The target was an MSP domain-containing protein from Thermoprotei.

Target sequence: MGVPEISIERTRSGIRITNRSRDRVRIISVSLSYRYTVASTSSRSDQPYASRIGSEKSSLMRDLDPGSSIDIDFDLPEMLVSAEVVVERGKERHVVSRSFV

Starting nanobody sequence: EVQLVESGGGVVQPGGSLRLSCAASGFLRSRLNMYWYRQAAGIERELIAAISRDGTAKYVDSVKGRFTISRDNSENTMYLQMNSLRAEDTGLYYCARQRFGVSNDWRPDVSNVSWGQGTLVTVSS

Folding the sequences together gives this model.
């Protein structure tokens, strides 16, 4: 049995995960990667900030019927780089990923 | 990293009032829900109030009409005004901020929030 058809779309406040398969699935976890800025500790006055990549993972354990969507809000949606969603259909787990950049 | 610092706890008599504050540091904008929880001795941490980024507030029945949650998004600060306090309100009060999670879910999975250290409220005669 192949990977369930799951779409991941950026929204104004985060992402939307849609089950486009014909089977009920369970969303086990969502991992979001994002860009953020830190203050530099260097004495260089012309580079006060640095850009870093962060990651946040959350266990959801939410069922998602065929054709249904679930929206995930995030603190800095404009900074999202990618999402990784672990889904379960039956007893098999699959990873579905989407890059937004 | 988001850090949350609660303040305003103390000792009050029954019928009294307290105002708790929760300051959040880190991100410049807050787009996520914020929450107040409390924990009495020997009891699991209990959600008591939630406020969305647009200011919509929800409460558990035991505090409705006595507690008011509010937020100031320009200051990244949340408040809990507690009136008509009772002995049963005694406990450690935590603020929490959604890191990310299902939209419009006012009862988040506790693994998906950032926690403060708590501020103690004691209601005794």
């Amino acid at each position: 049995m192949g990977v369930p058809e799951i779409s991941i779309e950026r929204t104004r406040s985060g992402i939307r995960i849609t089950n486009r398969s014909r089977d009920r699935v369970r969303i086990i976890s969502v991992s979001l990667s994002y860009r953020y800025t830190v203050a530099s500790t260097s004495s260089r006055s012309d580079q006060p900030y640095a850009s870093r990549i962060g990651s946040e993972k959350s266990s959801l354990m939410r069922d998602l019927d065929p054709g249904s969507s679930i929206d995930i809000d995030f603190d800095l949606p404009e900074m999202l780089v990618s999402a990784e969603v672990v889904v379960e259909r039956g007893k098999e787990r699959h990873v579905v990923s989407r890059s937004f950049v | 990293e988001v850090q949350l610092v609660e303040s305003g706890g103390g000792v009050v008599q029954p019928g009294g009032s307290l105002r708790l504050s929760c300051a959040a540091s880190g991100f410049l904008r807050s787009r996520l829900n914020m929450y107040w929880y409390r924990q009495a001795a020997g009891i699991e941490r209990e959600l008591i109030a939630a406020i969305s980024r647009d200011g919509t507030a929800k409460y558990v029945d035991s505090v409705k009409g006595r507690f008011t949650i509010s937020r100031d998004n320009s200051e990244n600060t949340m408040y809990l005004q507690m009136n008509s306090l009772r002995a049963e309100d005694t406990g450690l009060y935590y603020c929490a901020r959604q890191r990310f999670g299902v939209s419009n879910d006012w009862r988040p999975d506790v693994s998906n929030v950032s926690w403060g250290q708590g501020t103690l409220v004691t209601v005794s005669s």

All structures and changes in binding described here were predicted by computation, and none was checked experimentally.

The first variant combined L32R in CDR1 with G101Y in CDR3, and it ranked lower than the starting baseline. The binder's Leu32 had rested against target Asp73, Phe74 and Asp75, while Gly101 had made a main-chain hydrogen bond with Asp73. The variant could not be placed reliably. A tyrosine may have crowded the two backbones, but the mutations could not be judged separately.

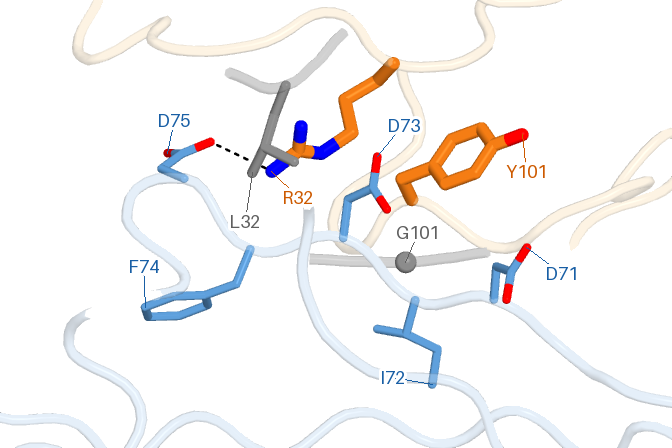
G101Y and L32R beside target Asp71 through Asp75, with old side chains in gray, new ones in orange and target residues in blue. Dashes in these pictures mark polar contacts in a single prediction; the text counts only contacts that most of the models share.

Pairing L32V with V102T also gave weaker predicted binding. Val102 in CDR3 had lain against target Leu60 and Ile70. Threonine has much the same shape, but its hydroxyl plausibly suited that nonpolar patch less well. The modelled complex was uncertain, and shortening binder residue 32 may have contributed.

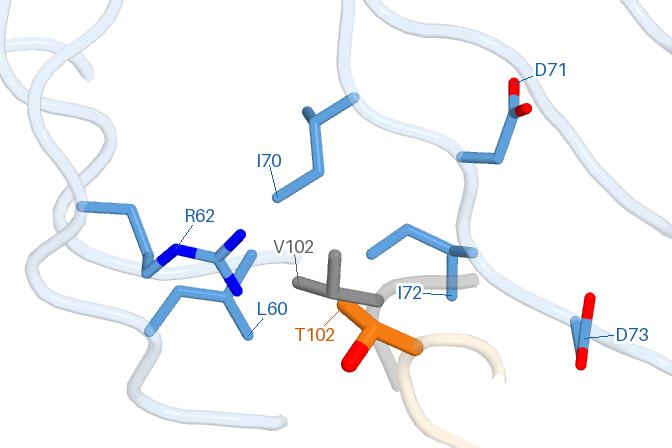
V102T among target Leu60, Arg62 and Ile70 through Asp73.

A variant carrying L32D and R53S underperformed in silico. Arg53 in CDR2 had hydrogen-bonded to target Ser13, which a short serine might not reach, and an aspartate at binder position 32 risked repulsion from target Asp73 and Asp75. There was no dependable structure to distinguish these explanations.

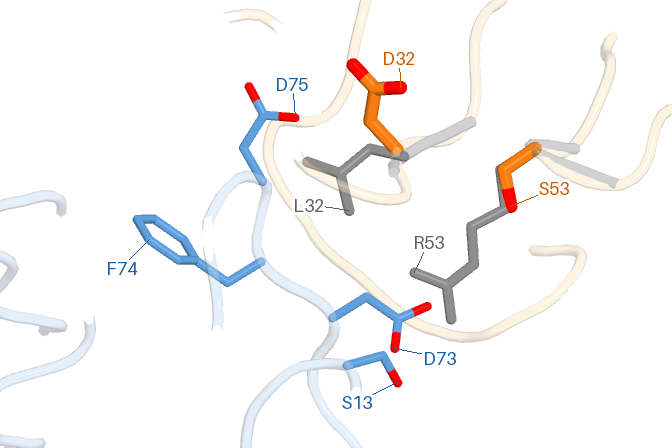
L32D and R53S laid onto the baseline pose, with target Ser13, Asp73, Phe74 and Asp75.

The single CDR3 mutation S103G was expected to hurt binding. Ser103 had paired its backbone with target Asp71, leaned against that residue and hydrogen-bonded to Asp73. The glycine variant had no settled placement, perhaps because it both removed the hydroxyl and loosened the loop.

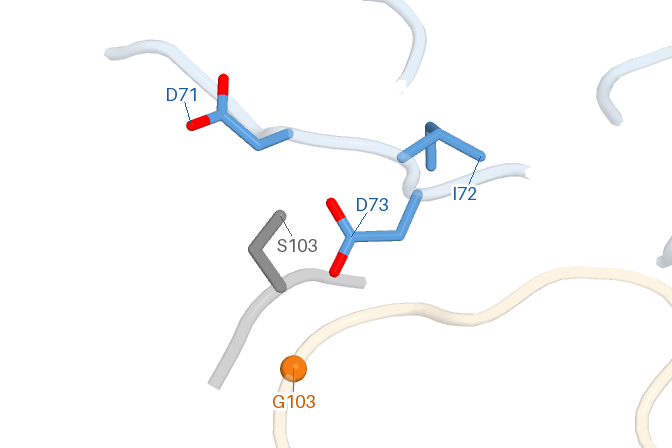
S103G next to target Asp71, Ile72 and Asp73.

F100H, also in CDR3, ranked below the baseline. Phe100 had nestled among the target's strands, touching its Val30, Leu32, Ile72 and Phe74 as well as Glu56, Lys57 and Ser58. Histidine's contacts could not be established, but its smaller, more polar ring was probably a poor match for the hydrophobic part of this site.

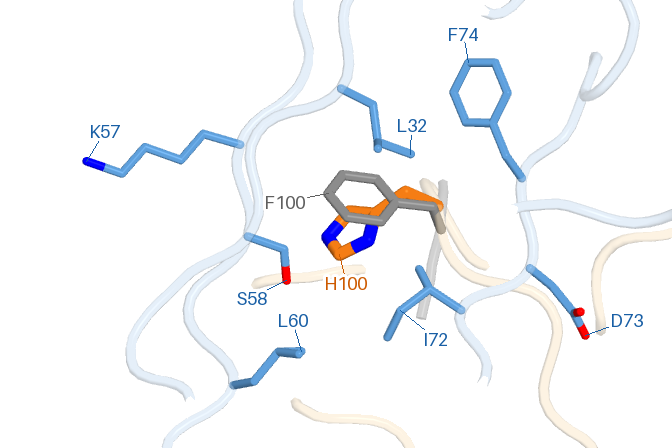
F100H laid onto the baseline pose, with target residues including Leu32, Ile72 and Phe74.

With R53Y, predicted binding was essentially unchanged, and the baseline was kept. The hydrogen bond to target Ser13 disappeared and the tyrosine found no lasting partner, which suggested that arginine's bond had been worth little.

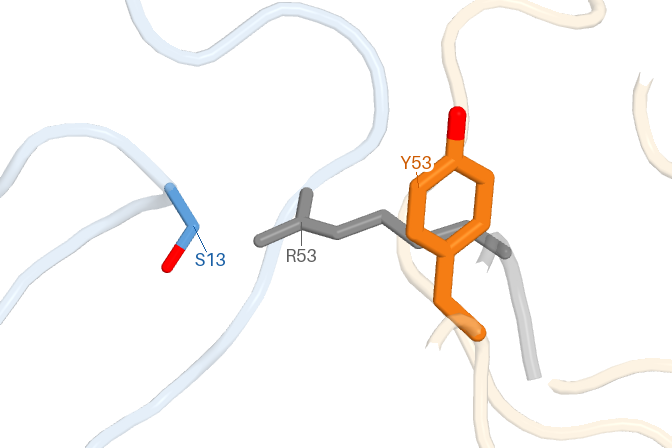
R53Y near target Ser13.

Together, F100Y and G101A were expected to make a weaker binder. One added a hydroxyl to the ring that had sat against target Val30 and Phe74, and the other added a methyl where the backbone had met Asp73. Either could have disturbed a close fit, though no reliable complex emerged to show how.

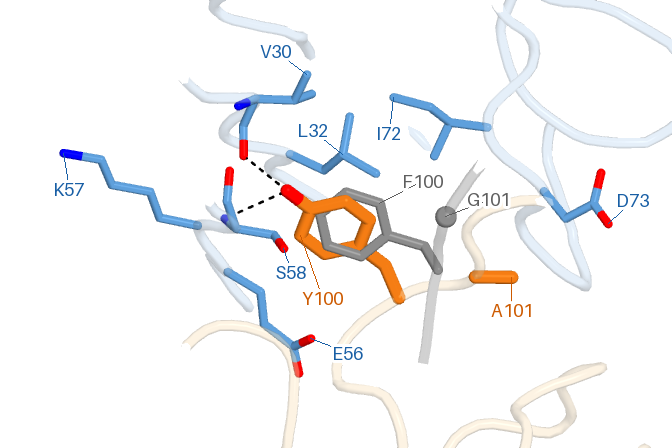
F100Y and G101A with target residues including Val30, Leu32, Ile72 and Asp73.

The combination of L32Y and D109L underperformed the baseline in silico. It put a bulkier ring where the binder's leucine had met target Asp73 through Asp75, and removed a CDR3 carboxylate that had only grazed target Ser59. The variant's position was unclear, as was each mutation's share of the loss.

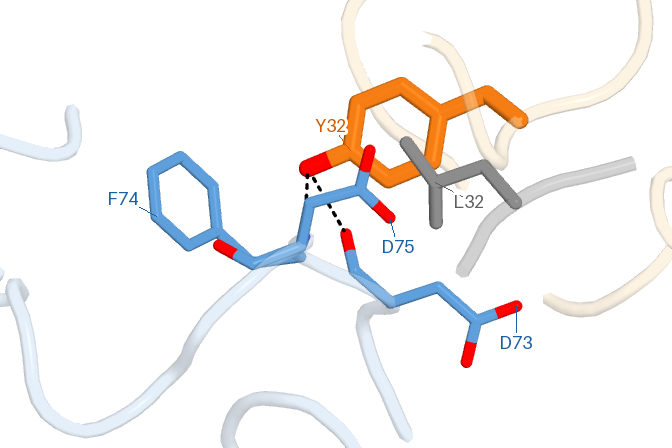
L32Y beside target Asp73, Phe74 and Asp75.

With R53K, predicted binding was far stronger, and this variant became the baseline. Lys53 kept the hydrogen bond to target Ser13 and also settled against Asp73, forming a salt bridge that arginine had not made. Elsewhere, the binder's Arg29 gained contact with target Glu78. Since arginine and lysine are both positive, the advantage probably came from geometry, with lysine's compact tip fitting where it could reach both partners.

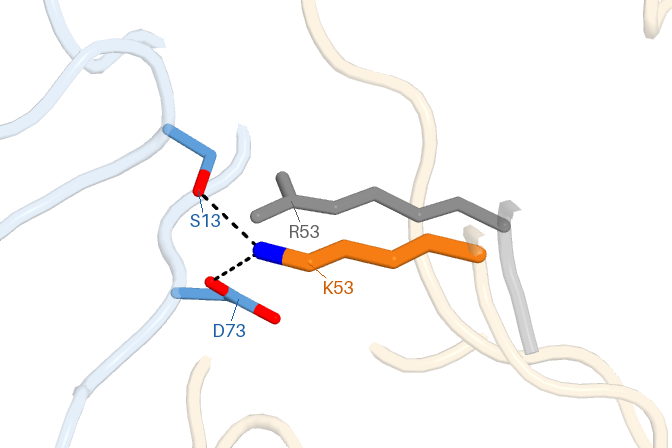
R53K with target Ser13 and Asp73, the old binder laid onto the new pose.

On that background, V102K ranked far lower. It placed a long, charged side chain where valine had covered target Leu60 and Ile70, and no convincing binding mode was found. Despite the target's nearby aspartates, this spot appeared to need a nonpolar group.

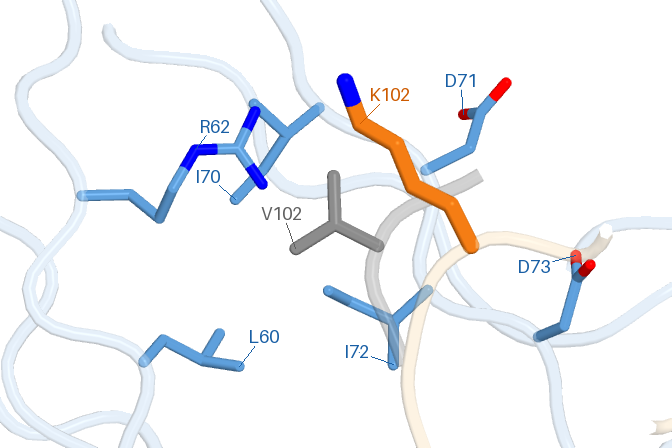
V102K among target Leu60, Arg62 and Ile70 through Asp73.

The double mutation R29L and D105L was expected to hurt binding severely. Arg29 in CDR1 had formed a salt bridge with target Glu78, and Asp105 in CDR3 another with target Arg62. Leucine could sustain neither, a plausible reason for the drop, although the new contacts remained undetermined.

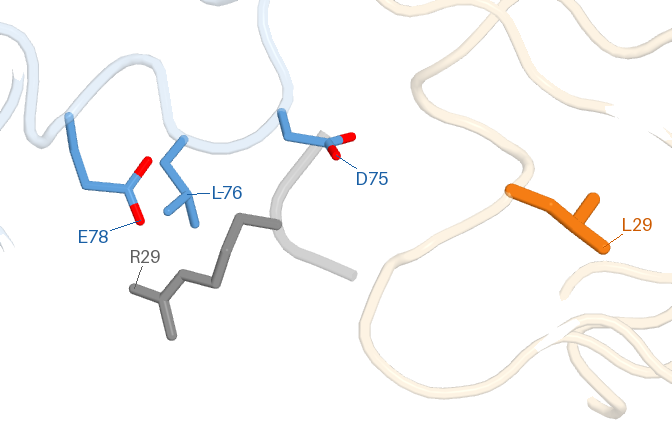
R29L laid onto the baseline pose, near target Asp75, Leu76 and Glu78.

R29H alone ranked about level with the baseline and was not carried forward. Histidine gave up the salt bridge to target Glu78 and made no consistent contact in its place. That bridge therefore looked dispensable, pointing to D105L as the likelier problem in the preceding variant, although leucine at position 29 could have carried its own cost.

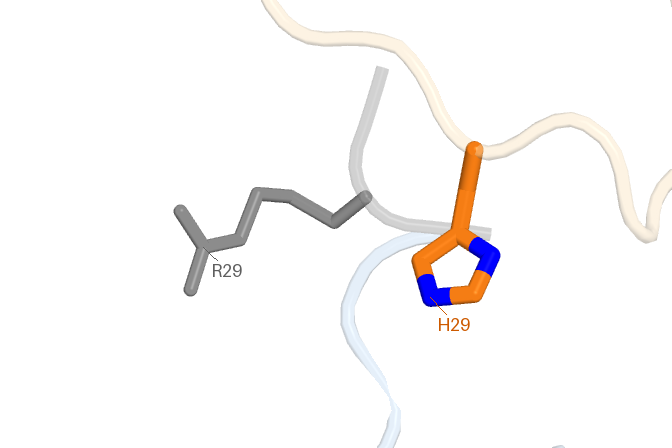
R29H, with the old binder laid onto the new pose and no target residue close enough to draw.

Predicted binding was much weaker with G101D. The main-chain hydrogen bond to target Asp73 survived, but the new carboxylate lay close to that residue's own negative charge. The binder shifted, losing Lys53's hydrogen bond to Ser13, its packing against Asp73, and Ser103's backbone pairing with Asp71. Its Glu1 and Val2 now touched target Tyr36, and its Phe27 bonded to Thr37. Repulsion probably drove the rearrangement, and the new contacts evidently did not compensate.

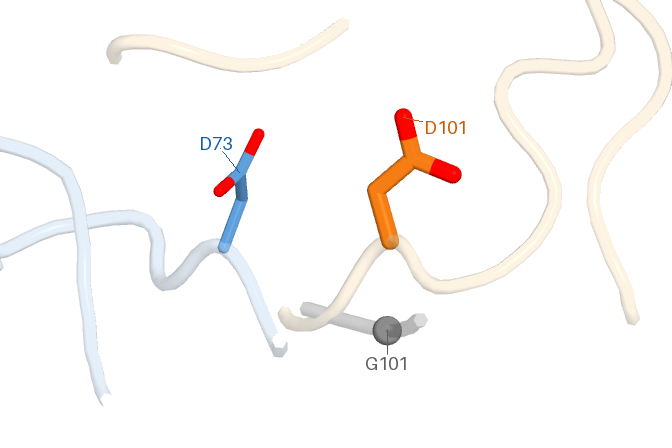
G101D beside target Asp73.

S103H underperformed in silico. Histidine preserved the backbone pairing with target Asp71 and a hydrogen bond to Asp73, but lacked serine's additional bond to the Asp71 backbone. The binder's Arg31 gained contacts with target Asp75 and Pro77, while Arg29 lost its packing against Glu78, and Lys53 lost its Ser13 bond and Asp73 packing. The larger ring seemed to fit at its neighbours' expense.

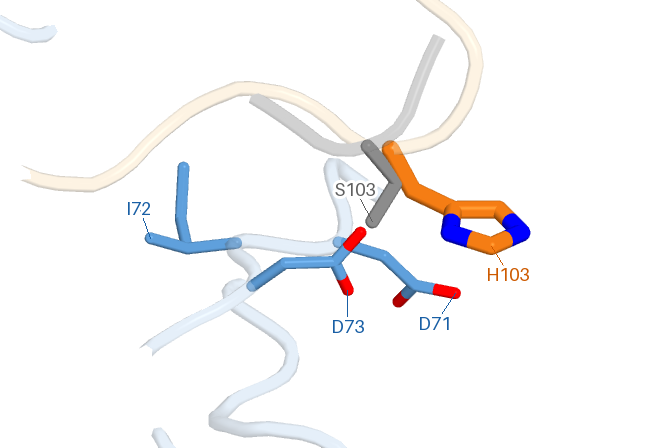
S103H next to target Asp71, Ile72 and Asp73.

The F100K variant was expected to be a far weaker binder. It could not be positioned with any certainty, but lysine offered a flexible chain and a charge where a flat ring had met target Val30, Leu32, Ile72 and Phe74. As with histidine, lost hydrophobic packing was the likely cause.

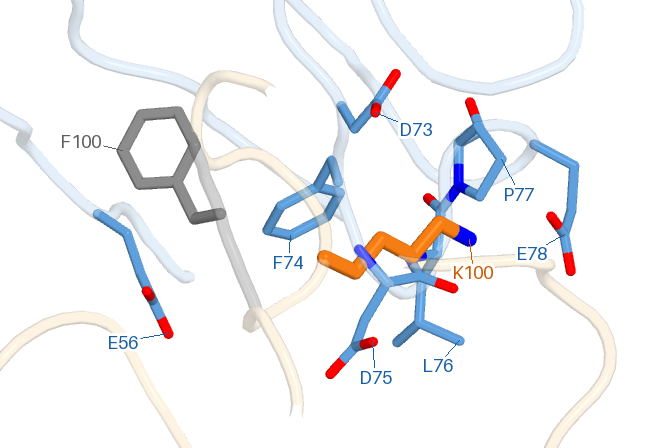
F100K laid onto the baseline pose, with target Glu56 and Asp73 through Glu78.

S52L in CDR2 outperformed the baseline in silico and was kept alongside R53K. Neither serine nor leucine made persistent contact with the target, so the contacts did not explain the gain. An effect on the shape of the loop carrying Lys53 was possible, but conjectural.

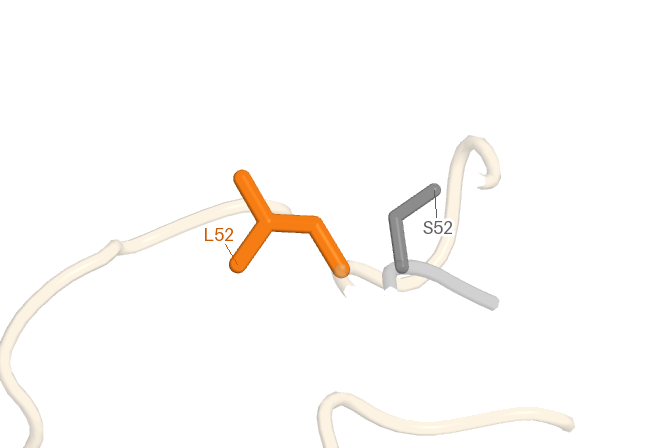
S52L, with no target residue close enough to draw.

F100Y, now without an accompanying mutation, ranked far below the new baseline. Tyrosine added only a hydroxyl to the ring, yet the complex was no longer well defined. The site around target Val30, Ile72 and Phe74 presumably lacked either the room or a hydrogen-bonding partner for that group.

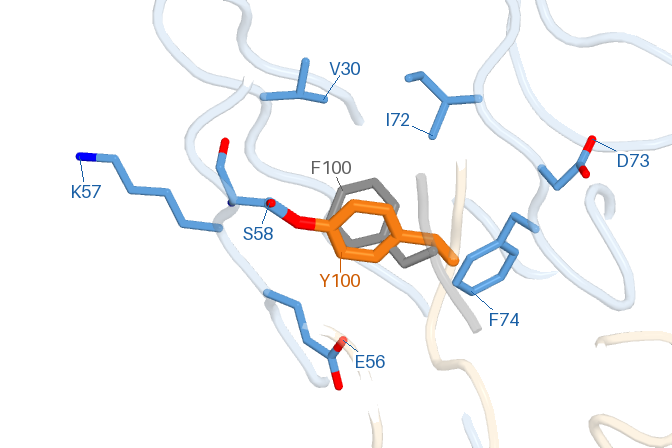
F100Y with target residues including Val30, Ser58, Ile72 and Phe74.

Combining L32P with N112T gave stronger predicted binding, and both mutations joined the baseline. The binder's Pro32 gave up leucine's contacts with target Asp73 and Asp75. In CDR3, Thr112 rested against target Ser58, to which asparagine had hydrogen-bonded, and Asp109 gained hydrogen bonds to Ser58 and the Ser59 backbone. Lys53 lost its packing against Asp73, and Ser103 its side-chain bond to the Asp71 backbone. The new Asp109 bonds may have outweighed these losses, but neither mutation could be credited alone.

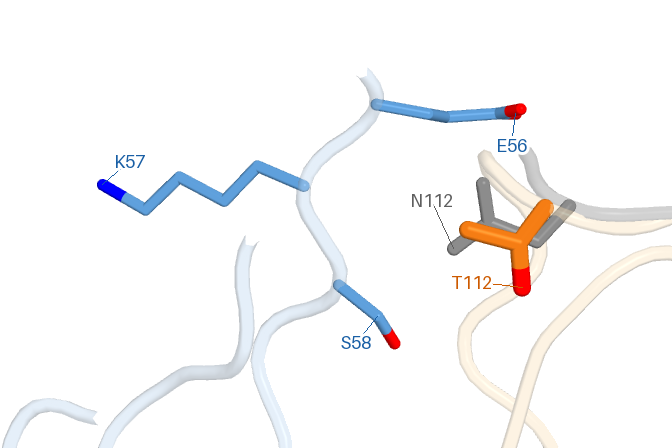
N112T beside target Glu56, Lys57 and Ser58.

K53Y was expected to hurt binding, so lysine stayed. Lys53 had still held its salt bridge with target Asp73, whereas tyrosine made no stable contact, although Ser103 regained its bond to the Asp71 backbone. Tyrosine had earlier matched arginine, which lacked this bridge, so both comparisons supported the bridge as the source of lysine's advantage.

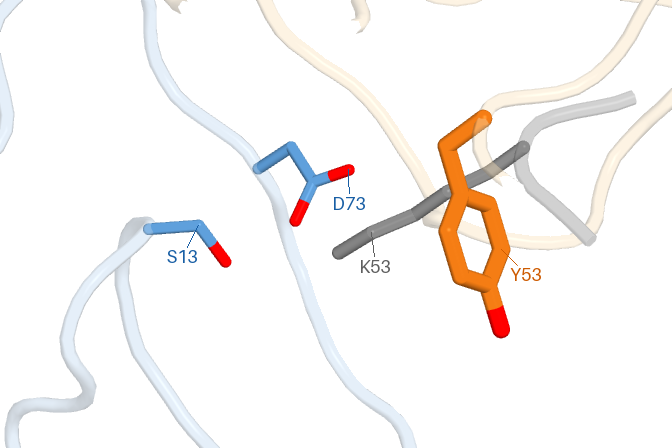
K53Y with target Ser13 and Asp73.

The best design overall carried L32P, S52L, R53K and N112T. It ranked far higher than the start, and its interface was predicted with confidence.

Final sequence: EVQLVESGGGVVQPGGSLRLSCAASGFLRSRPNMYWYRQAAGIERELIAAILKDGTAKYVDSVKGRFTISRDNSENTMYLQMNSLRAEDTGLYYCARQRFGVSNDWRPDVSTVSWGQGTLVTVSS

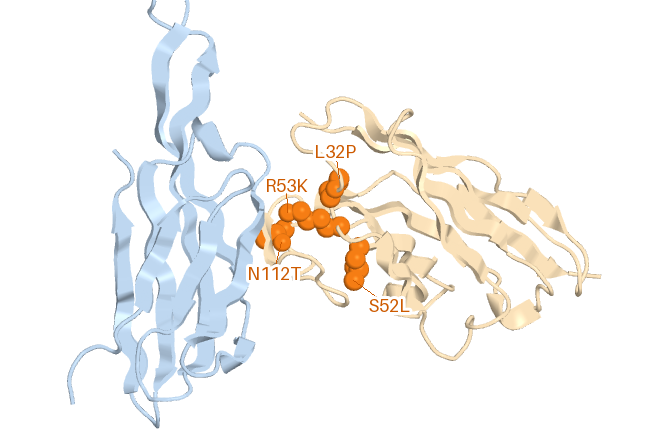
The whole final complex, with the target in pale blue, the binder in pale orange and side chains that differ from the start as orange spheres.

The predictions favored a binder that laid CDR3 along the target's Ile70 to Phe74 strand and the adjoining loop, with Arg99, Gly101 and Ser103 bonding backbone to backbone with Asp75, Asp73 and Asp71, respectively. Phenylalanine at position 100 best suited the site formed by target Val30, Leu32, Ile72 and Phe74, and a small hydrophobic valine at 102 suited Leu60 and Ile70. Glycine was preferred at 101, and serine's small hydroxyl side chain at 103.

Around this core, the models favored well-placed complementary charges: binder Lys53 against target Asp73, Arg97 against Asp75, Arg99 against Glu56, and Asp105 against Arg62. Arg29 ended up paired with Asp75, though it had earlier appeared replaceable. Binder Leu28 lay against Asp75 and Leu76, while Asp109 and Thr112 engaged the Ser58 region. Leu52 was favored without a direct contact, and Pro32 was assessed only together with Thr112.

The changes to avoid, according to these predictions, were polar or charged groups at binder positions 100 and 102, an acid or probably any added bulk at 101, either removing or enlarging the side chain at 103, and giving up the lysine at 53.